Mutations in a nanobody designed against a Halococcus MarR family regulator

A protein surface that mixes charged side chains, small residues and exposed backbone is hard to cover, because each polar group that a binder buries gives up water and needs a new partner. The site considered here, on a MarR family transcriptional regulator from Halococcus, poses this problem across helix, strand and loop. All structures and effects on binding described below are computed, not measured.

The target sequence, which may be one domain of the protein, is: MSDVVELGVSLLANLDDDELDLATAIDRLETVTSDPHTTRTILDTAEKRGIIERADGRIRVRSGGFVRFERDVVTREGEFTCRRCGASITTGYFVQFDAGEHGPFGSSCIRKVIGRR

The starting nanobody is: QVQLVESGGGLVQAGGTLKLSCAASGSISSFNIMAWYRQAPGKQRELVASITGGGTTHYADSVKGRFTISKDNAENTLYLRMNSLKPEDTAVYYCKAVRFYLRGSPVYWGQGTQVTVSS

Predicted structure:
Amino acid sequence: MSDVVELGVSLLANLDDDELDLATAIDRLETVTSDPHTTRTILDTAEKRGIIERADGRIRVRSGGFVRFERDVVTREGEFTCRRCGASITTGYFVQFDAGEHGPFGSSCIRKVIGRR
Amino acid sequence: QVQLVESGGGLVQAGGTLKLSCAASGSISSFNIMAWYRQAPGKQRELVASITGGGTTHYADSVKGRFTISKDNAENTLYLRMNSLKPEDTAVYYCKAVRFYLRGSPVYWGQGTQVTVSS
């Protein structure tokens, strides 16, 4: 069982992007895991479930999900390190997926991780 | 338990170059993020650059194009190459390493190395 795999698949399932570079997708998945084997498992699982399609170094997102900030993002005050960029932050943003919570991020970094402008 | 030790700081003329090293007492391949921070007198500690376990880098706007973060997993060392140094880069530079666990995210800091850029 891998809670990390289900979290990564949830991230991919809820990207706002229609399509993105594989490298960009891997960069976003690095916020979930630093292990290349786990990253491969996430991508393989998402593809087998029809959440993504891979071709020519690109990923098409097939799920149609998206993050609603008012519903799906909570903030907490504390001392955090942003999972995307490593910055020290005092307000952490956390995305609430069915598979679990993902974060913390700074406010600009959470948008980049989920593909929101 | 991992210890981080910075070196390579010193006094340099504006426009000069320095390379900082951060030697870890253990494997760095398991860290999710390694980073350089700096703290100038009277200022808060700020992120300078970070690198993920997969090699993705991020830079503060004030150093972008002048500084390069890198790591060597075999030598368990993080680097910061600083070109075109300016007096405003004067600070104590700290190495940071973070591993994200499901519960808890231990953070390791070095003791810092002084960089002084004279005009």

Residues are numbered sequentially along each chain, without an antibody numbering scheme. Each variant is made from and compared with the working design, the best one up to that point. At first this is the starting nanobody, which cannot be placed on the target with confidence.

The first variant combines R99E and S105P in CDR3, and it ranks worse. One mutation reverses a charge and the other restricts the backbone. With no reliable pose before or after, contacts cannot explain the result.

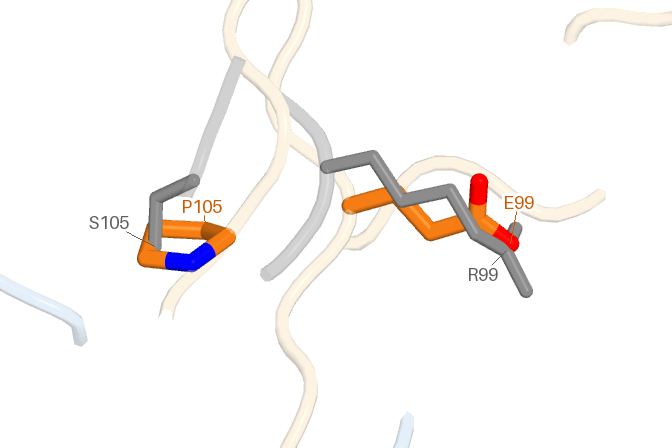
Close-up of S105P and R99E, with no target residue near enough to draw; in the close-ups, old side chains are gray, new ones orange and target residues blue. Only one of the repeated predictions is pictured each time, with dashes for its possible hydrogen bonds; only those that persist from model to model count as bonds in the text.

With K96A and F100Y, also in CDR3, predicted binding is reduced. The pair removes an amine and adds a hydroxyl to an aromatic ring. The nanobody's placement remains uncertain, and the two effects cannot be separated.

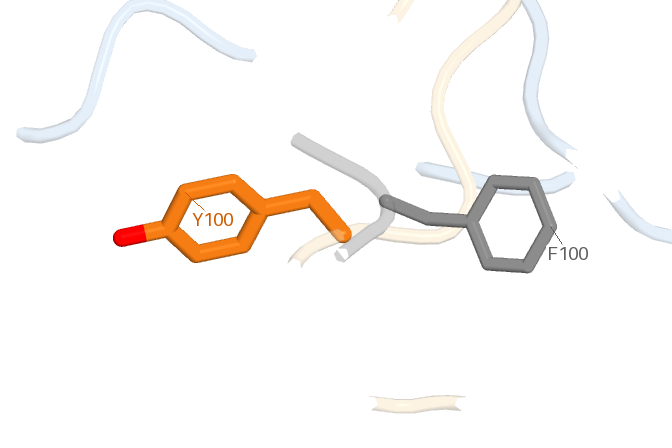
F100Y, with the old binder laid onto the new pose and no target residue close enough to show.

K96L alone also ranks worse. Leucine keeps much of lysine's hydrocarbon bulk but lacks its amine, which hints that the amine is useful, although neither model is dependable enough to identify a partner for it.

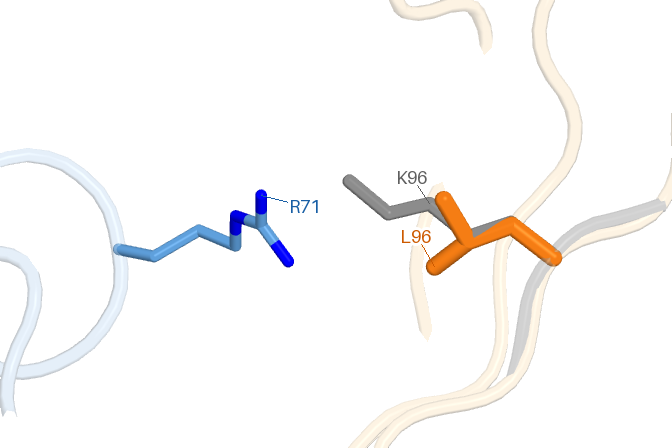
K96L near target R71, with the old binder laid onto the new pose.

For N32R in CDR1, the predicted effect is negative. A long cationic side chain replaces a short amide without settling the pose, so no contact accounts for the difference. The starting nanobody remains the working design.

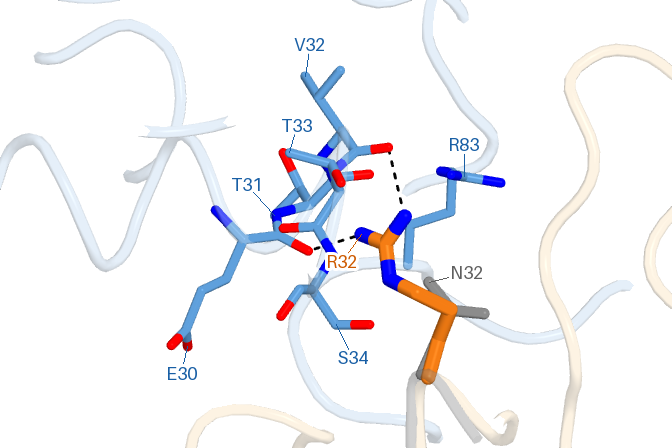
N32R with target residues E30 to S34 and R83.

T56S in CDR2 together with L102Y in CDR3 improves predicted binding, and both are carried forward. The nanobody now takes a defined position, in which its S56 forms a hydrogen bond to D27 on a target helix and its Y102 has no consistent partner. A small hydroxyl side chain suits a neighboring carboxylate, but threonine has a hydroxyl too, and the gain cannot be assigned to this bond or to either mutation alone.

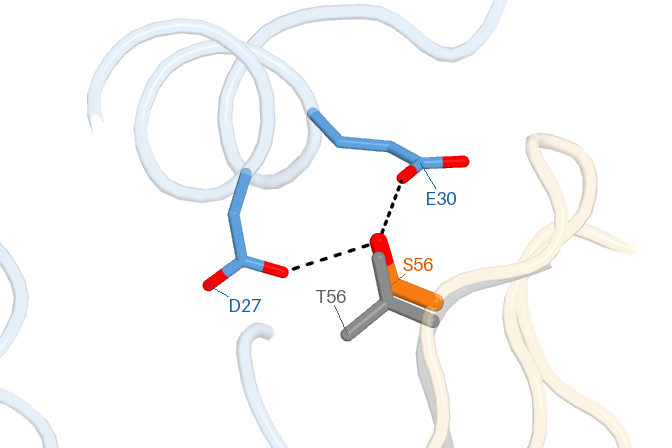
T56S with target D27 and E30.

P106E in CDR3 ranks better and joins the working design. Neither proline nor glutamate makes a lasting contact with the target here, but the backbone of binder Y101 gains a hydrogen bond to target R83. The effect may be indirect, with removal of the proline ring letting the loop adjust.

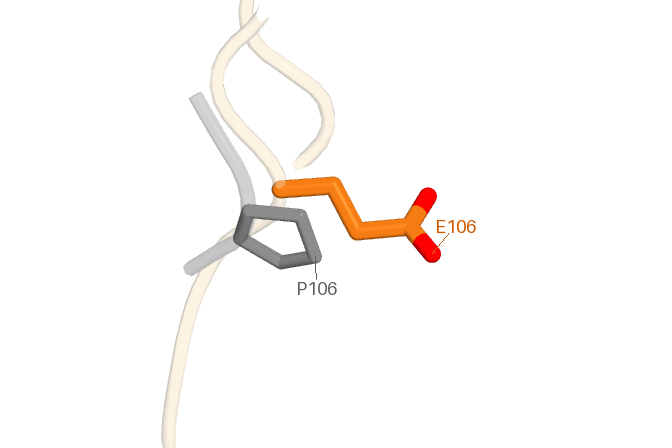
P106E, with no target residue within drawing distance.

K96N brings a large predicted loss. In the working design, binder K96 donates hydrogen bonds to the backbone of target G86 and to target S88, both in a strand. Asparagine keeps neither and is probably too short to reach. Taken with the leucine variant, this suggests that the position needs both the length and the terminal amine of lysine.

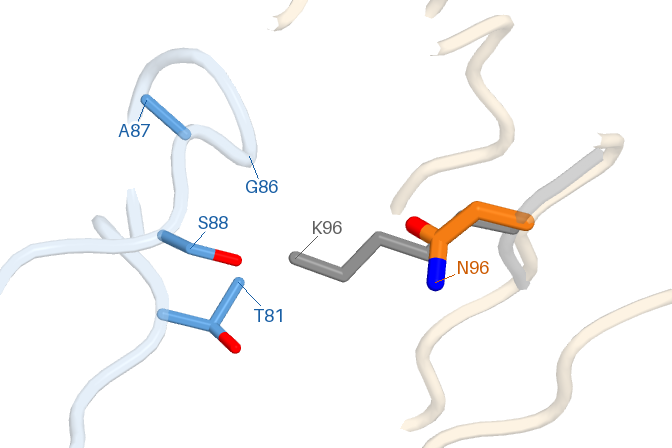
K96N with target T81, G86, A87 and S88.

S50T in CDR2 ranks far worse. Binder S50 forms a hydrogen bond to the backbone of target C85, whereas the threonine variant cannot be placed reliably. Since the hydroxyl is retained, the likely cause is the added methyl group, which may crowd a close approach to the target backbone.

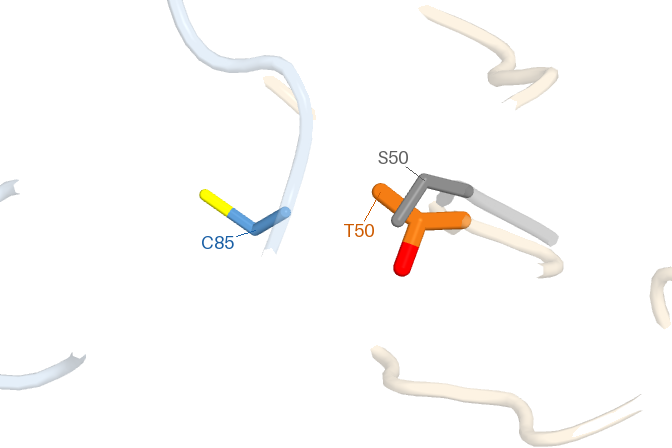
S50T beside target C85.

When V98S and F100L are made together in CDR3, predicted binding is greatly reduced. Binder V98 rests against target T81, and binder F100 lies against target T81 and R83. After the change the pose is uncertain. Both mutations remove nonpolar surface from the same patch, a plausible cause, though their shares are unknown.

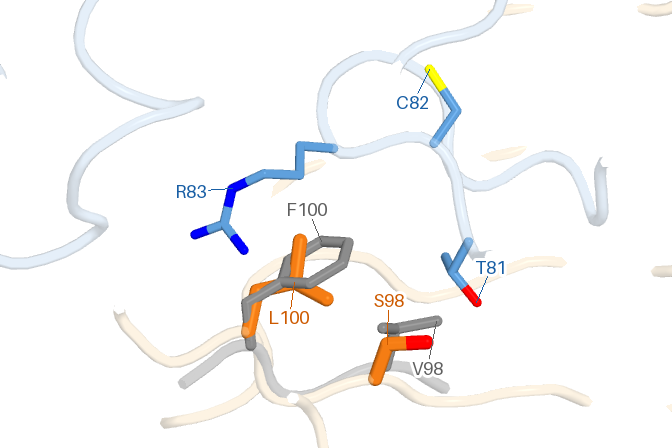
F100L and V98S with target T81, C82 and R83.

H58Y in CDR2 leaves predicted binding essentially unchanged. Histidine sits against target R84 and C85 and forms a hydrogen bond to R84, while tyrosine keeps the packing without the bond. A ring covering these residues therefore seems to matter more than the polar contact. The working design retains H58.

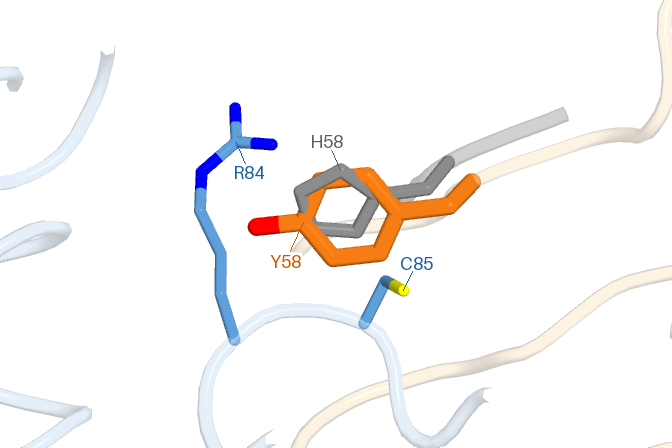
H58Y with target R84 and C85.

The predicted effect of F100D is strongly negative. The phenyl ring that covered target T81 and R83 gives way to a short carboxylate, and the complex is no longer well defined. An acid might seem a natural partner for arginine, but this spot appears to favor a broad surface to pack against over an opposite charge.

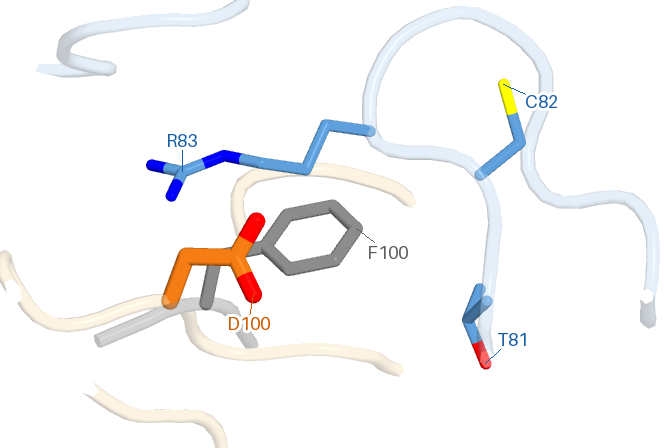
F100D with target T81, C82 and R83.

S56A ranks about the same as the working design and is not adopted. Alanine cannot make serine's hydrogen bond to target D27 and only grazes that residue. The bond thus appears to contribute little, and it is unlikely to explain the earlier gain from T56S and L102Y.

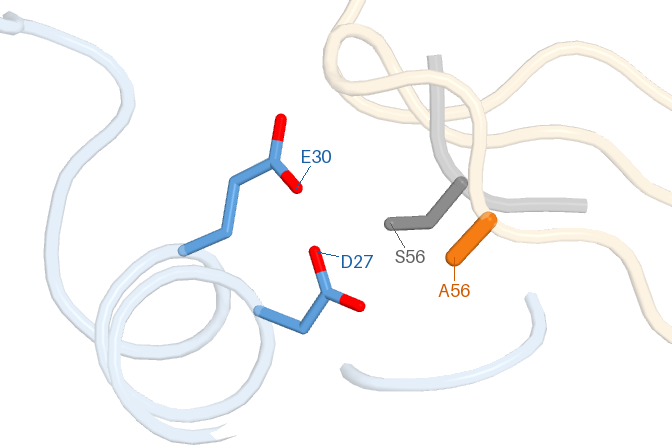
S56A with target D27 and E30.

For Y101F in CDR3, the predicted effect is neutral, and tyrosine stays. The hydrogen bond from the backbone of binder Y101 to target R83 gives way to a marginal contact. Neither the tyrosine hydroxyl nor that bond seems essential, which also leaves the reason for the P106E gain open.

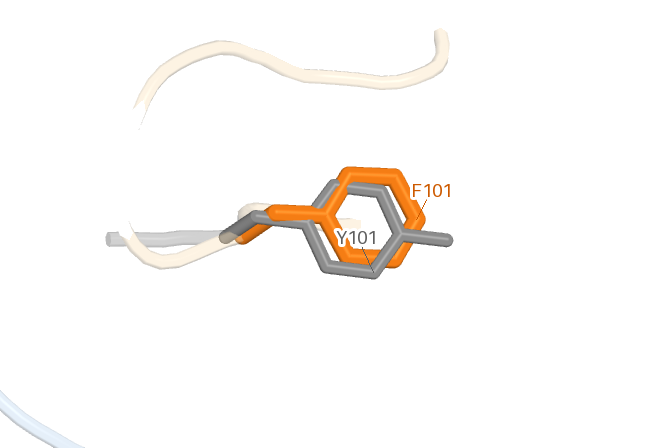
Y101F, with no target residue near enough to appear.

F100E ranks far worse. The ring's packing against target T81 and R83 is replaced by no dependable pose. Glutamate reaches farther than aspartate yet also brings a large predicted loss, so short reach alone is unlikely to explain the aspartate result.

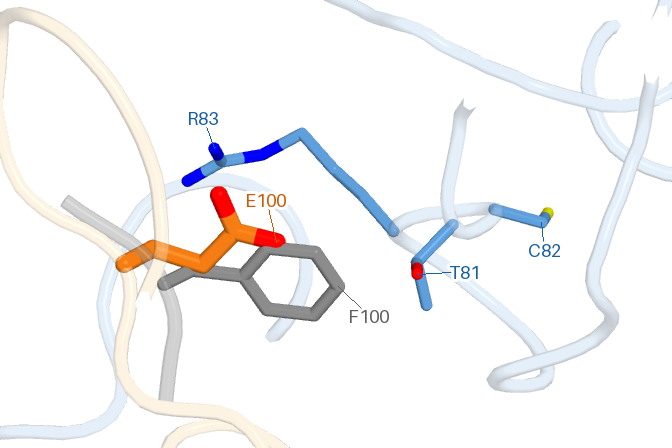
F100E with target T81, C82 and R83.

With F100I, predicted binding is again greatly reduced. Where phenylalanine lay against target T81 and R83, isoleucine leaves the nanobody without a clear placement. Hydrophobic character alone appears insufficient. The series points to a need for a flat aromatic ring, which can lie along threonine and arginine side chains in a way that a branched aliphatic group may not.

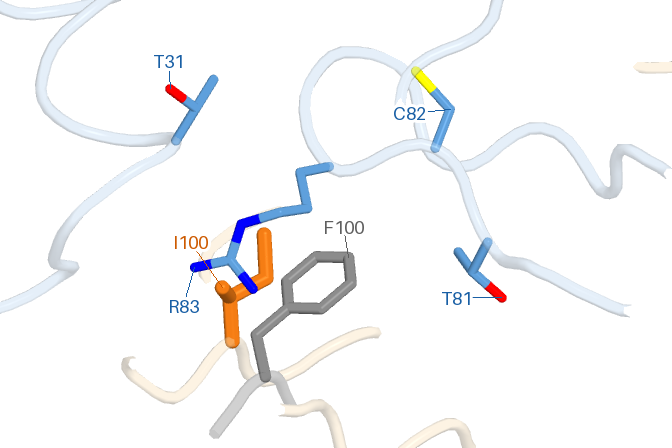
F100I with target T31, T81, C82 and R83.

R103L in CDR3 gives a large predicted gain and is carried forward. Arginine has no persistent target contact, whereas leucine settles against target F94 and E101, both in strands. It probably suits the phenyl ring and the methylene groups of the glutamate. Its neighbors also engage: binder F100 now reaches target C82, and binder Y102 lies against target S2 and forms a hydrogen bond to the backbone of target E101. The leucine may therefore anchor this stretch of the loop.

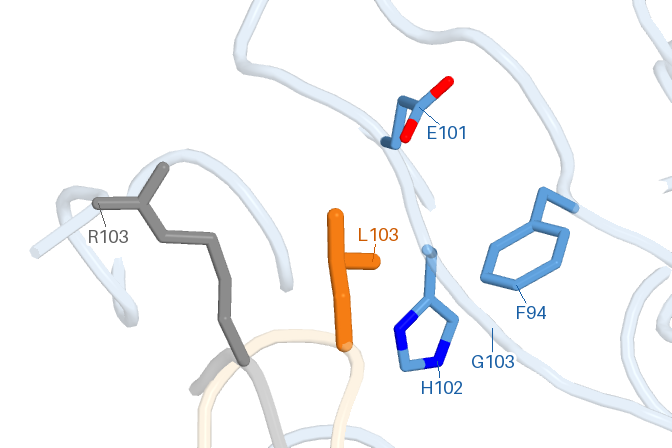
R103L with target F94, E101, H102 and G103.

Y102I combined with L103G ranks far worse. Binder I102 loses the tyrosine's contacts with target S2 and E101 and only brushes target V4. Binder G103 has no side chain to set against target F94 and E101, and binder F100 loses its contact with target C82. This fits an anchoring role for the leucine, although the two mutations are not tested separately.

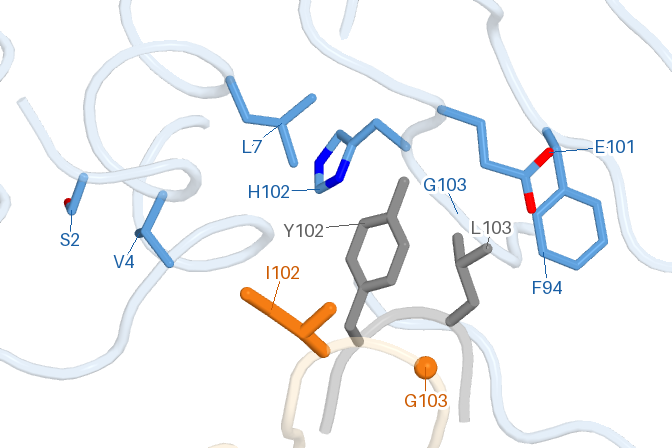
L103G and Y102I with target S2, V4, L7, F94 and E101 to G103.

The best design overall carries T56S, L102Y, R103L and P106E. It ranks far better than the starting nanobody, and its interface is predicted with confidence.

Its sequence is: QVQLVESGGGLVQAGGTLKLSCAASGSISSFNIMAWYRQAPGKQRELVASITGGGSTHYADSVKGRFTISKDNAENTLYLRMNSLKPEDTAVYYCKAVRFYYLGSEVYWGQGTQVTVSS

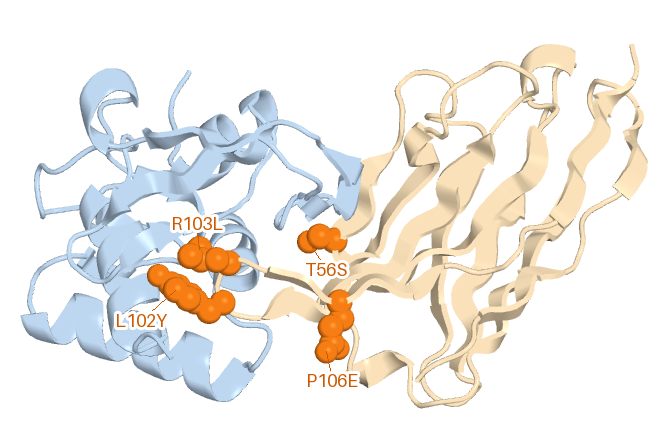
The whole final complex, with the target in pale blue, the binder in pale orange and the side chains that differ from the start as orange spheres.

The predictions favor a binder that meets the target segment from T81 to S88 with closely fitted polar groups. Binder K96 supplies a long amine-bearing side chain that bonds to target T81, S88 and the G86 backbone, and binder S50 supplies a small, unbranched hydroxyl side chain for the target C85 backbone. Several unmutated binder residues surround these, with their importance untested: I33 covers target C85 and G86, framework Y37 bonds to target G86 and S88, framework L47 rests on target A87, and T52 and the G54 backbone bond to target E30.

For packing, the predictions favor phenylalanine at binder position 100 against target T81 to R83, with V98 beside it, and a nonpolar side chain such as leucine at position 103 against target F94 and E101, with binder Y102 alongside. Glutamate is preferred to proline at binder position 106, despite making no steady contact. Binder positions 56, 58 and 101 tolerate alanine, tyrosine and phenylalanine, respectively. The changes to avoid in the binder are removing the amine at 96, adding a branch at 50, placing an acid or a branched aliphatic residue at 100, and trimming the side chains at 102 and 103 together.